# Fitting a helical minibinder to the sheet of a DUF503 protein

An exposed β-sheet poses an awkward chemical problem: a binder has to cover its nonpolar side chains closely while satisfying the hydroxyls and charges among them, groups that would otherwise pair with water. Here the sheet belongs to a DUF503 domain-containing protein from Thermotogales, and a 78-residue minibinder meets it with two helices.

Target sequence: MDVIEPMVVAYGNILIRLFGVNSLKEKRSIVRSLVNDLRKQFEISVIESGRQDSKDYVLIGIAFATLNESDAEAKFDTIENYVEGRYTIEEFTYDYHHF

Starting binder: HEVDVDELSPEEKRRLKRILRAALRLLEEDLREYGVNPDEGEVEPEEEEDEEGIRRYIDRLRKFEIIDRARRLLRRLQ

Predicted structure:
């Protein structure tokens, strides 16, 4: 009885403001650490999705699947709280689709 | 349940295409980092799996399923 359950696909973007970063090399080290931490902590797909030429900003794209919309909202809230505790979030936008 | 694309407004279609394409990009990239070809949809379970291995296998199956559903919906939106 492996019935296909309703599934939600979710995608979000997190724009992070960096302070005191003096080179793109230094920024890339920060991004690598952040991406790895998010992947491990939340079991989500994560990339730097834009702003690769900026030392002042990081744009992170995340994607994941949940069983329902409430779980997606809760996971976004948890991720936001985690990132807010470590970095300054300039903008956090997301959306999802229920199959 | 399948989405009725004929009932979507142009703005709803654009938003849906955007989220599906963005999510697919990330999900497919994630599978490729594990050395798994998302186009083939094949996942071979390990012979001796502990609880953590089983959980990872189920997570991969869910990723393949959502990729398949997203691809199908995108084809209907075009």
């Amino acid at each position: 009885m492996d019935v296909i359950e309703p599934m939600v696909v979710a995608y979000g973007n997190i724009l992070i403001r960096l302070f005191g970063v003096n080179s793109l090399k230094e920024k890339r080290s920060i991004v690598r650490s952040l991406v790895n931490d998010l992947r491990k902590q939340f079991e989500i797909s994560v990339i730097e999705s834009g702003r690769q030429d900026s030392k002042d900003y990081v744009l992170i794209g995340i994607a994941f699947a949940t069983l329902n919309e409430s779980d997606a909202e809760a996971k976004f809230d948890t991720i936001e709280n985690y990132v807010e505790g470590r970095y300054t979030i300039e903008e956090f936008t997301y959306d999802y689709h229920h199959f | 349940h399948e989405v009725d694309v004929d009932e979507l407004s142009p703005e709803e279609k654009r938003r849906l295409k955007r989220i599906l394409r963005a999510a697919l990009r990330l999900l497919e990239e994630d599978l490729r980092e594990y050395g798994v070809n998302p186009d083939e949809g094949e996942v071979e379970p390990e012979e001796e799996e502990d609880e953590e291995g089983i959980r990872r296998y189920i997570d991969r199956l869910r990723k393949f399923e959502i990729i398949d559903r997203a691809r199908r919906l995108l084809r209907r939106l075009q």

All structures and binding effects here are computed, not measured, and may be mistaken. Each trial edits the current lead, the best binder so far, and is judged against it.

## Trial 1

Is D30L+A70V deleterious to binding of the target?

Result: Yes, it is predicted to be deleterious, and the starting binder remains the current lead. Binder D30, on helix 1, hydrogen-bonds to target S45, while binder A70, on helix 2, only grazes target F99. The variant has no reliable modelled pose. Leucine's side chain cannot supply that hydrogen bond, a plausible cost, although either edit could be responsible.

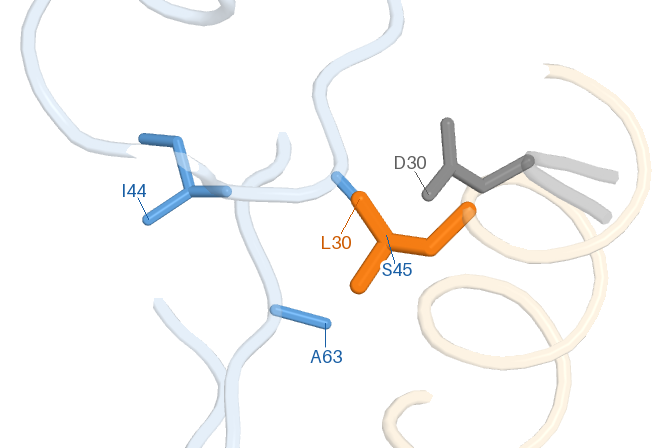
D30L is overlaid on the earlier pose, with the old side chain in gray, the new in orange, and target I44, S45 and A63 in blue. Throughout, dashed lines are the polar contacts of just the one model drawn; the discussion ignores those that don't recur across predictions.

## Trial 2

Is this binder improved by Y34Q?

Result: It appears not; predicted binding hardly changes, and the edit is dropped. Neither tyrosine nor glutamine at this helix 1 position makes lasting contact with the target, which probably explains the tolerance.

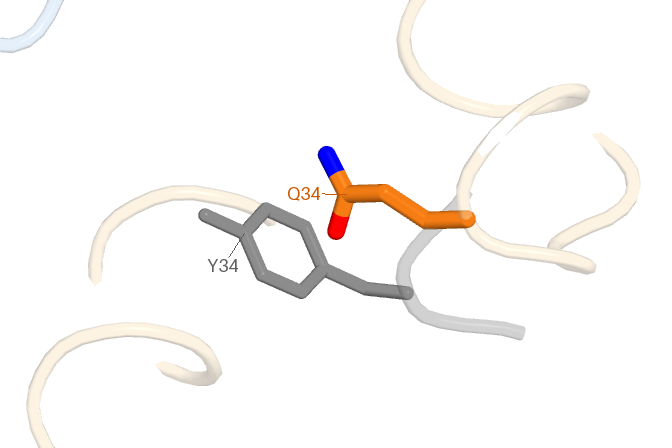
Y34Q is shown with no target residue near enough to draw.

## Trial 3

Is L26I+D30Q+A70I likely to be harmful to binding?

Result: Yes, the prediction is that it harms binding. Binder L26, on helix 1, rests against target Y11, S45, I47 and the strand from G61 to A63. The edits reshape this side chain, remove the charge beside target S45 and add bulk near target F99. The variant cannot be placed with confidence, and the three effects cannot be separated.

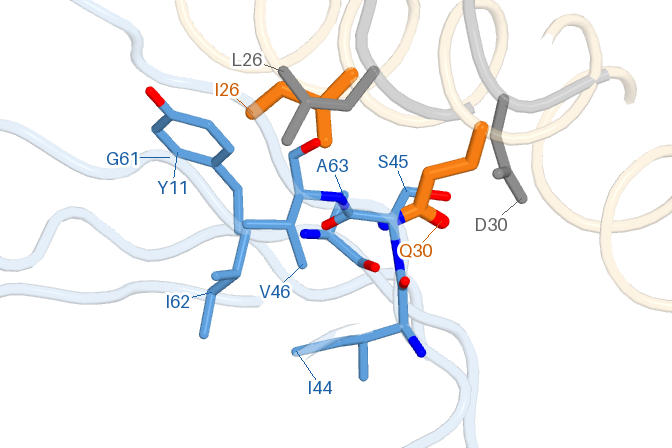
L26I+D30Q is overlaid on the earlier pose, near target Y11, S45 and G61 to A63.

## Trial 4

What is your best estimate: does R15N+E65H+I66F strengthen, weaken or preserve binding?

Result: It weakens binding, by this computed estimate. Binder R15 forms a salt bridge with target D95. On helix 2, E65 lies against target I4 and M7, and binder I66 against target M7, V9, A65 and F99. No dependable pose emerges, so a lost charge pair and crowding by phenylalanine remain only possibilities.

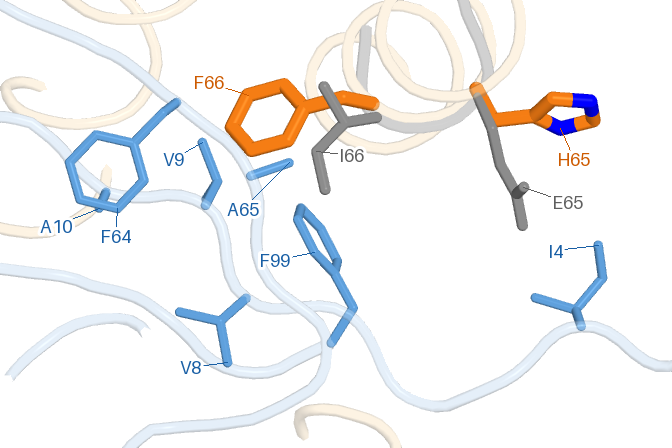
E65H+I66F is overlaid on the earlier pose, near target I4, V9, A65 and F99.

## Trial 5

Is H1L+I66L deleterious to binding?

Result: Yes, it is modelled as deleterious. Binder H1, in the terminal loop, only brushes target F99, whereas binder I66 occupies a nonpolar patch. Leucine keeps isoleucine's size but branches differently, so shape may matter there. The variant's placement is uncertain, however, and H1L could contribute.

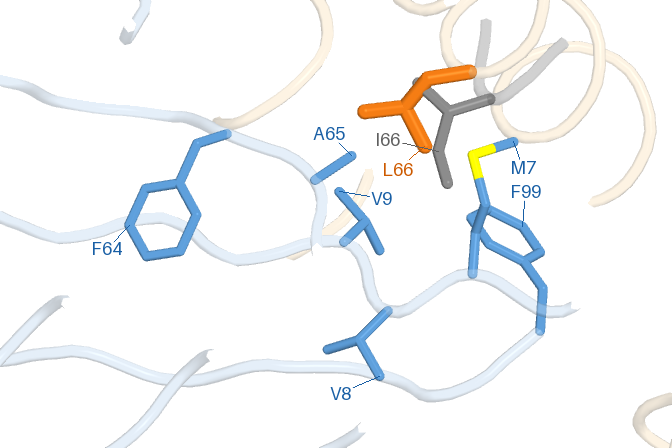
I66L is shown with target M7, V9, A65 and F99.

## Trial 6

Is this binder improved by A23M+A70W?

Result: It appears not; predicted binding worsens. Binder A23 lightly touches target V9, A10, Y11 and A63, and binder A70 skims target F99. Larger side chains could fill spare room or push the helices off the sheet. The lack of a convincing pose suggests the latter for at least one of them.

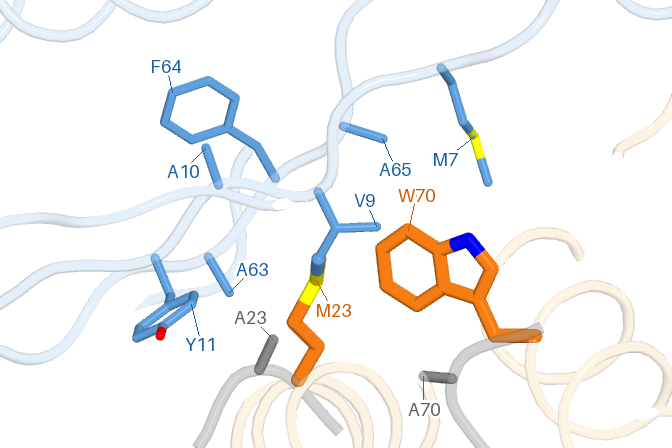
A23M+A70W is shown with target M7, V9, Y11 and A63.

## Trial 7

Is R15K+R69I likely to be harmful to binding?

Result: Yes, it is expected to be harmful. Lysine keeps the positive charge facing target D95 but has less reach. Isoleucine replaces the long helix 2 arginine that lies on target M7 and F99. Either change might loosen the fit, but there is no trustworthy pose to inspect.

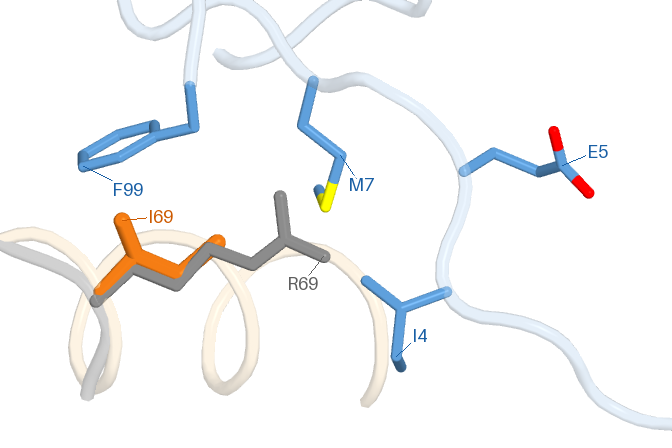
R69I is overlaid on the earlier pose, near target I4, E5, M7 and F99.

## Trial 8

Would you estimate that R69M strengthens, weakens or preserves binding?

Result: It weakens predicted binding, so the starting binder is still the current lead. Methionine seems a natural partner for target M7 and F99, yet the variant finds no clear docking position. This lone edit suggests that arginine offers more than a greasy stalk, perhaps through its charge or its flat guanidinium group.

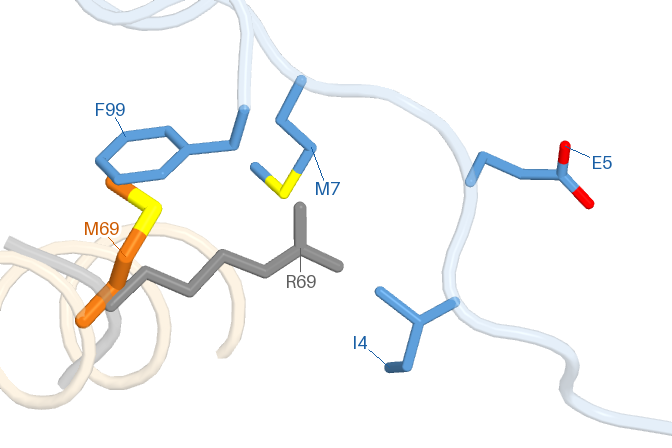
R69M is overlaid on the earlier pose, beside target I4, E5, M7 and F99.

## Trial 9

Is I19F deleterious to binding of the target?

Result: No; it is predicted to be highly advantageous, and the variant becomes the current lead. On helix 1, isoleucine packs only against target D95. Phenylalanine reaches target V9, A10 and Y11 on one strand and D95, Y96 and H97 on another, and binder L73 also settles onto target F99. The broad ring probably helps by burying surface across both strands.

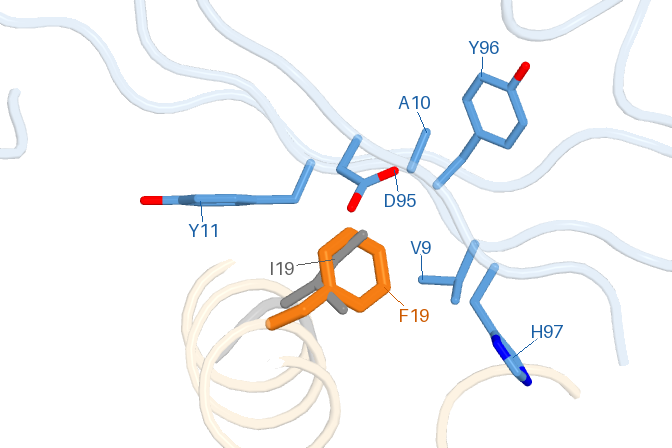
I19F is shown with target V9 to Y11 and D95 to H97.

## Trial 10

Is this binder improved by F19Y+R25P?

Result: It appears not; computed binding worsens greatly. Tyrosine adds a hydroxyl to the ring covering the sheet, and proline enters helix 1 where arginine grazes target I47. Burying an unpaired hydroxyl is costly, and proline interrupts a helix's backbone hydrogen bonds. Either could explain why no reliable complex is modelled.

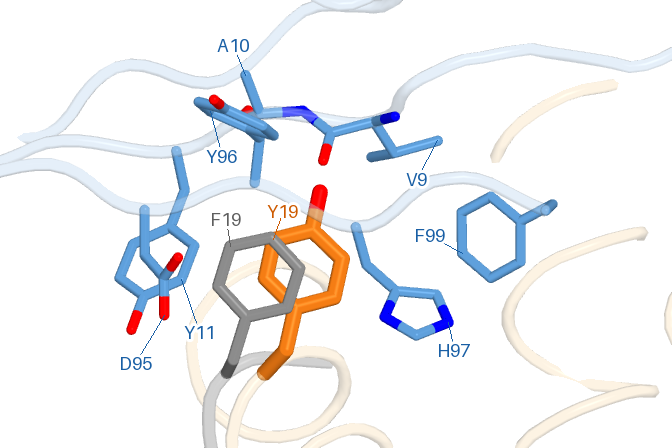
F19Y is shown with target V9, Y11, D95, H97 and F99.

## Trial 11

Is R62V+R69W likely to be harmful to binding?

Result: Yes, it is predicted to be very harmful. In the current lead's helix 2, R62 leans on target M7 and R69 on target F99. The variant's pose is unresolved. Valine may be too short, or tryptophan too bulky, to replace a flexible arginine.

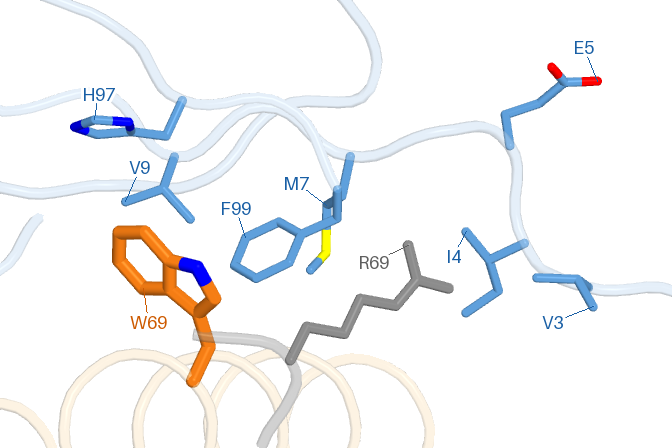
R69W is shown with target E5, M7, H97 and F99.

## Trial 12

By your best estimate, does H1V+L26R+R69V strengthen, weaken or preserve binding?

Result: It weakens binding sharply, by this prediction. Binder H1 and R69 both pack against target F99 in the current lead, and binder L26 covers the largely nonpolar patch around target I47 and A63. Burying a charge there is probably costly, as is losing R69, but no credible pose shows what happens.

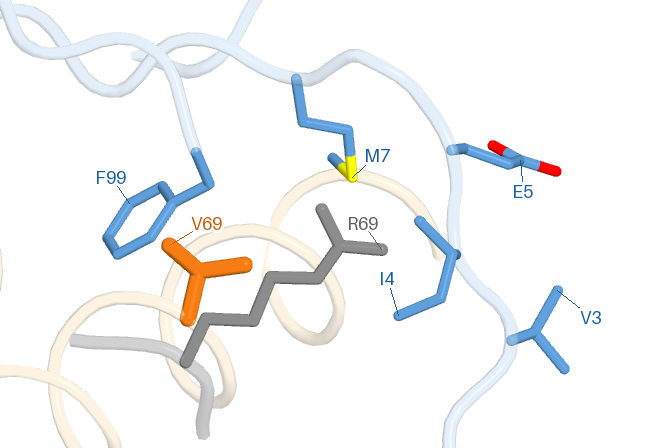
R69V is overlaid on the earlier pose, near target I4, E5, M7 and F99.

## Trial 13

Is A23G+D30S deleterious to binding?

Result: Yes, it is computed to be severely deleterious. Glycine removes a methyl group facing target V9, Y11 and A63 and tends to destabilize helices. Serine shortens and neutralizes the side chain against target S45. Both are plausible costs, though the variant cannot be positioned reliably.

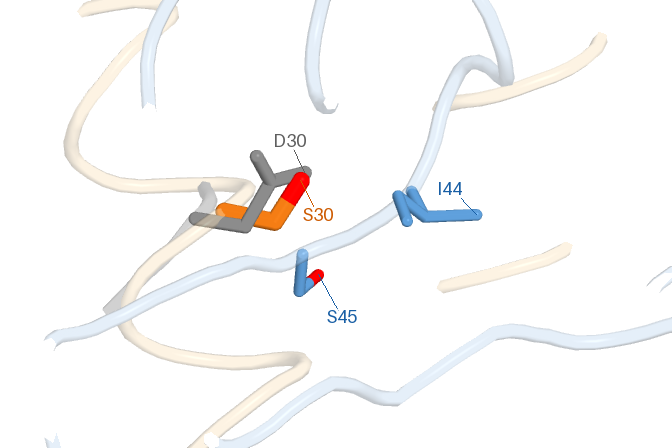
D30S is overlaid on the earlier pose, beside target I44 and S45.

## Trial 14

Is this binder improved by L26I+D68R?

Result: It appears so; predicted binding improves, and both edits enter the current lead. Isoleucine keeps leucine's contacts and adds target S45, while binder position 68, on helix 2, has no stable target contact before or after. Binder R25 gains a hydrogen bond to the backbone of target S49, binder E29 meets target I47, and binder D30 forms a salt bridge with target R39, although binder F19 leaves target A10.

Helix 1 may be better seated, but neither edit can take sole credit. L26I also appears in the weaker variant of trial 3, so the surrounding sequence seems to matter.

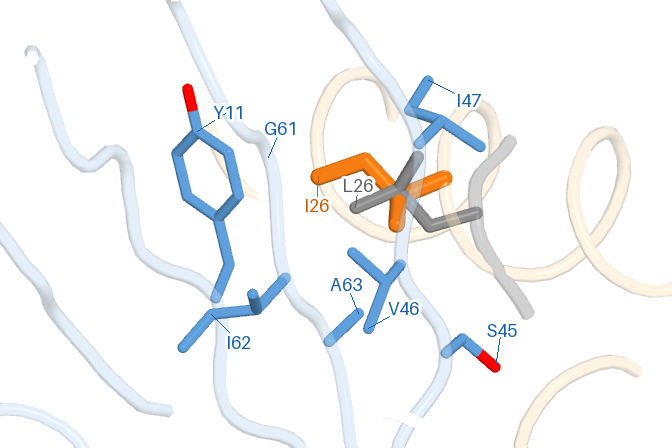
L26I is shown with target Y11, S45, I47 and G61 to A63.

## Trial 15

Is F19I+A22R likely to be harmful to binding?

Result: No, it is predicted to be beneficial, and this becomes the current lead. At binder position 22, alanine simply packs against target Y11, whereas arginine also hydrogen-bonds to it. The restored binder I19 gives up target V9 but holds target Y11, D95, Y96 and H97, a wider footprint than it has in the starting binder. Binder I26 loses touch with target Y11. The new hydrogen bond may offset the missing ring, though the edits are not tested separately here.

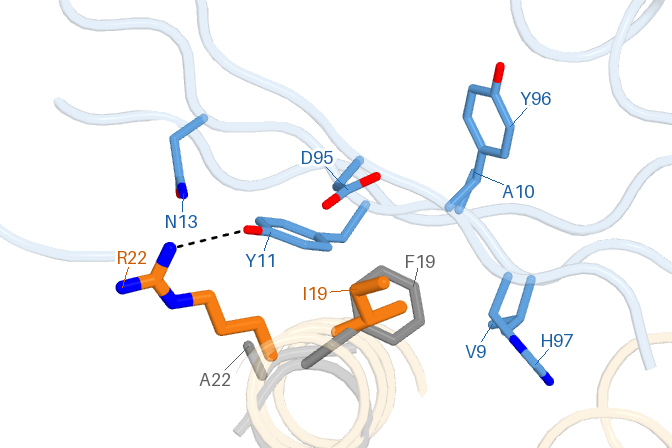
F19I+A22R is shown with target V9, Y11, N13 and D95 to H97.

## Trial 16

Could you estimate whether E29A+Y34Q+E65F strengthens, weakens or preserves binding?

Result: It strengthens modelled binding, and all three edits join the current lead. Binder E65 sits near target E5, a like charge, whereas phenylalanine packs against that residue and P6 in the target's loop. Binder position 29 still contacts target I47, position 34 still only brushes target R39, and binder R25 loses its hold on target S49. Exchanging repulsion for packing is a reasonable explanation, but E65F is not isolated.

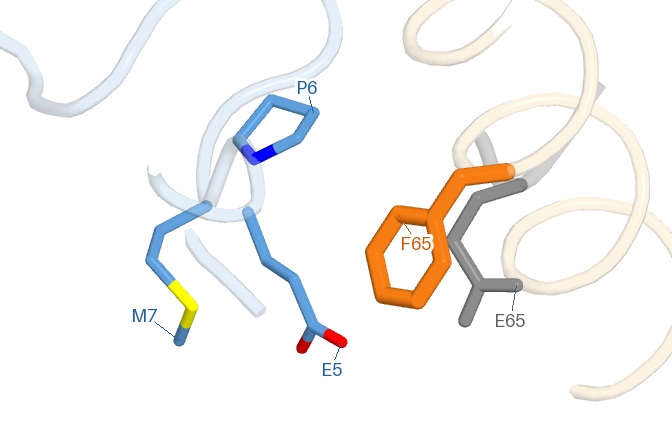
E65F is shown with target E5, P6 and M7.

## Trial 17

Is H1Q deleterious to binding of the target?

Result: No, it is predicted to be neutral, and the current lead is unchanged. Histidine and glutamine both make only glancing contact with target F99, so this swap probably has little to gain or lose.

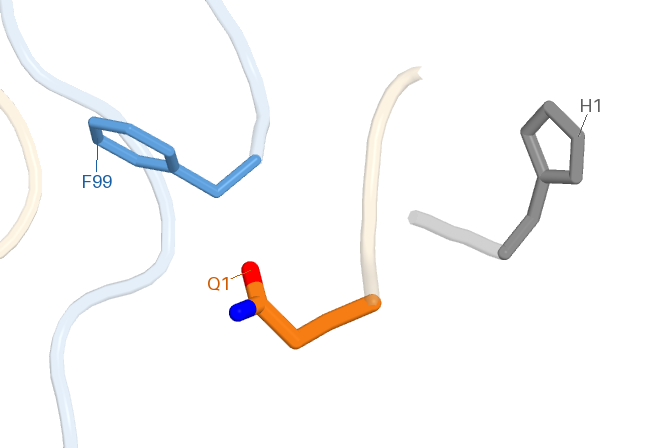
H1Q is shown beside target F99, with the old binder overlaid on the new pose.

## Trial 18

Is this binder improved by D30E+F65D?

Result: It appears not; predicted binding worsens, and neither edit is kept. Binder E30 retains aspartate's salt bridge with target R39 and its hydrogen bonds to target S45 and the V46 backbone. Binder D65, however, loses phenylalanine's packing on target E5 and P6. Binder R62 also leaves target P6, and binder K63 loses a hydrogen bond to target S45.

These helix 2 losses seem to outweigh a regained bond to target S49 and relief of a like-charge contact with target E43. They point toward F65D without isolating it.

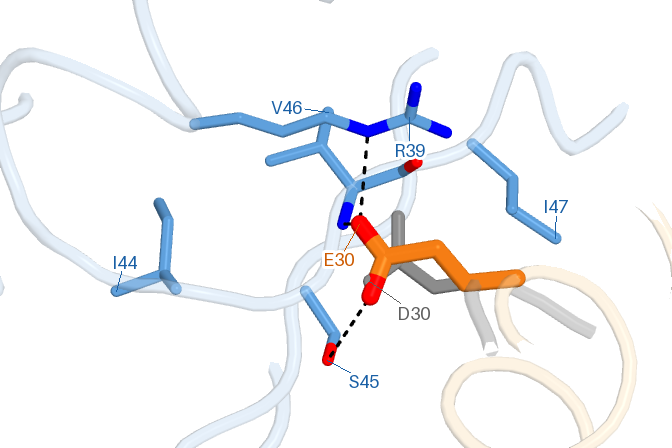
D30E is shown with target R39, S45, V46 and I47.

## What this target wants from a binder

The best design overall comes from trial 16 and is predicted to bind far better than the start, with a confidently modelled interface. It carries A22R+L26I+E29A+Y34Q+E65F+D68R.

Final binder: HEVDVDELSPEEKRRLKRILRRALRILEADLREQGVNPDEGEVEPEEEEDEEGIRRYIDRLRKFFIIRRARRLLRRLQ

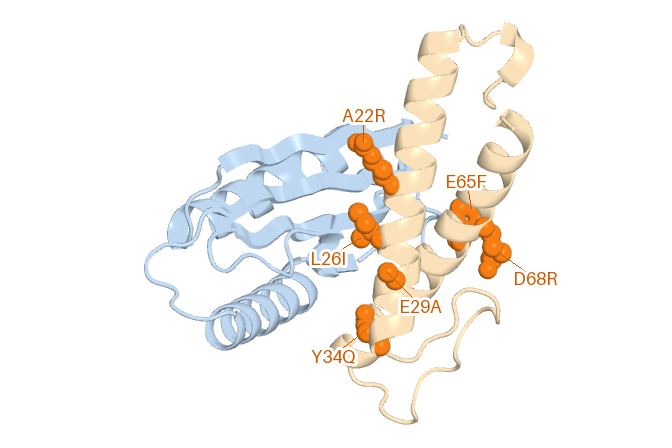
The final complex has the target in pale blue and the binder in pale orange, with side chains that differ from the start as orange spheres.

On binder helix 1, the predictions favor nonpolar side chains against the sheet with polar partners alongside. Position 19 covers target Y11 and D95 to H97: phenylalanine is much better in the starting background, while isoleucine serves alongside binder R22, which hydrogen-bonds to target Y11. Binder I26 covers target I47 and G61 to A63. Complementary charges flank this core, with binder R15 facing target D95 and binder D30 and E33 facing target R39. The carboxylate at position 30 also hydrogen-bonds to target S45 and the V46 backbone.

On helix 2, the predictions favor F65 against target E5 and P6, I66 among target P6, V9, A65 and F99, and R69 against target F99.

They disfavor replacing binder R69, which is costly even as a lone change to methionine. The other warnings rest on combined edits and are less certain: in the binder, avoid a charge at 26, an acid at 65, loss of the acid at 30, a different shape at 66, extra bulk at 23 or 70, and proline or glycine within helix 1.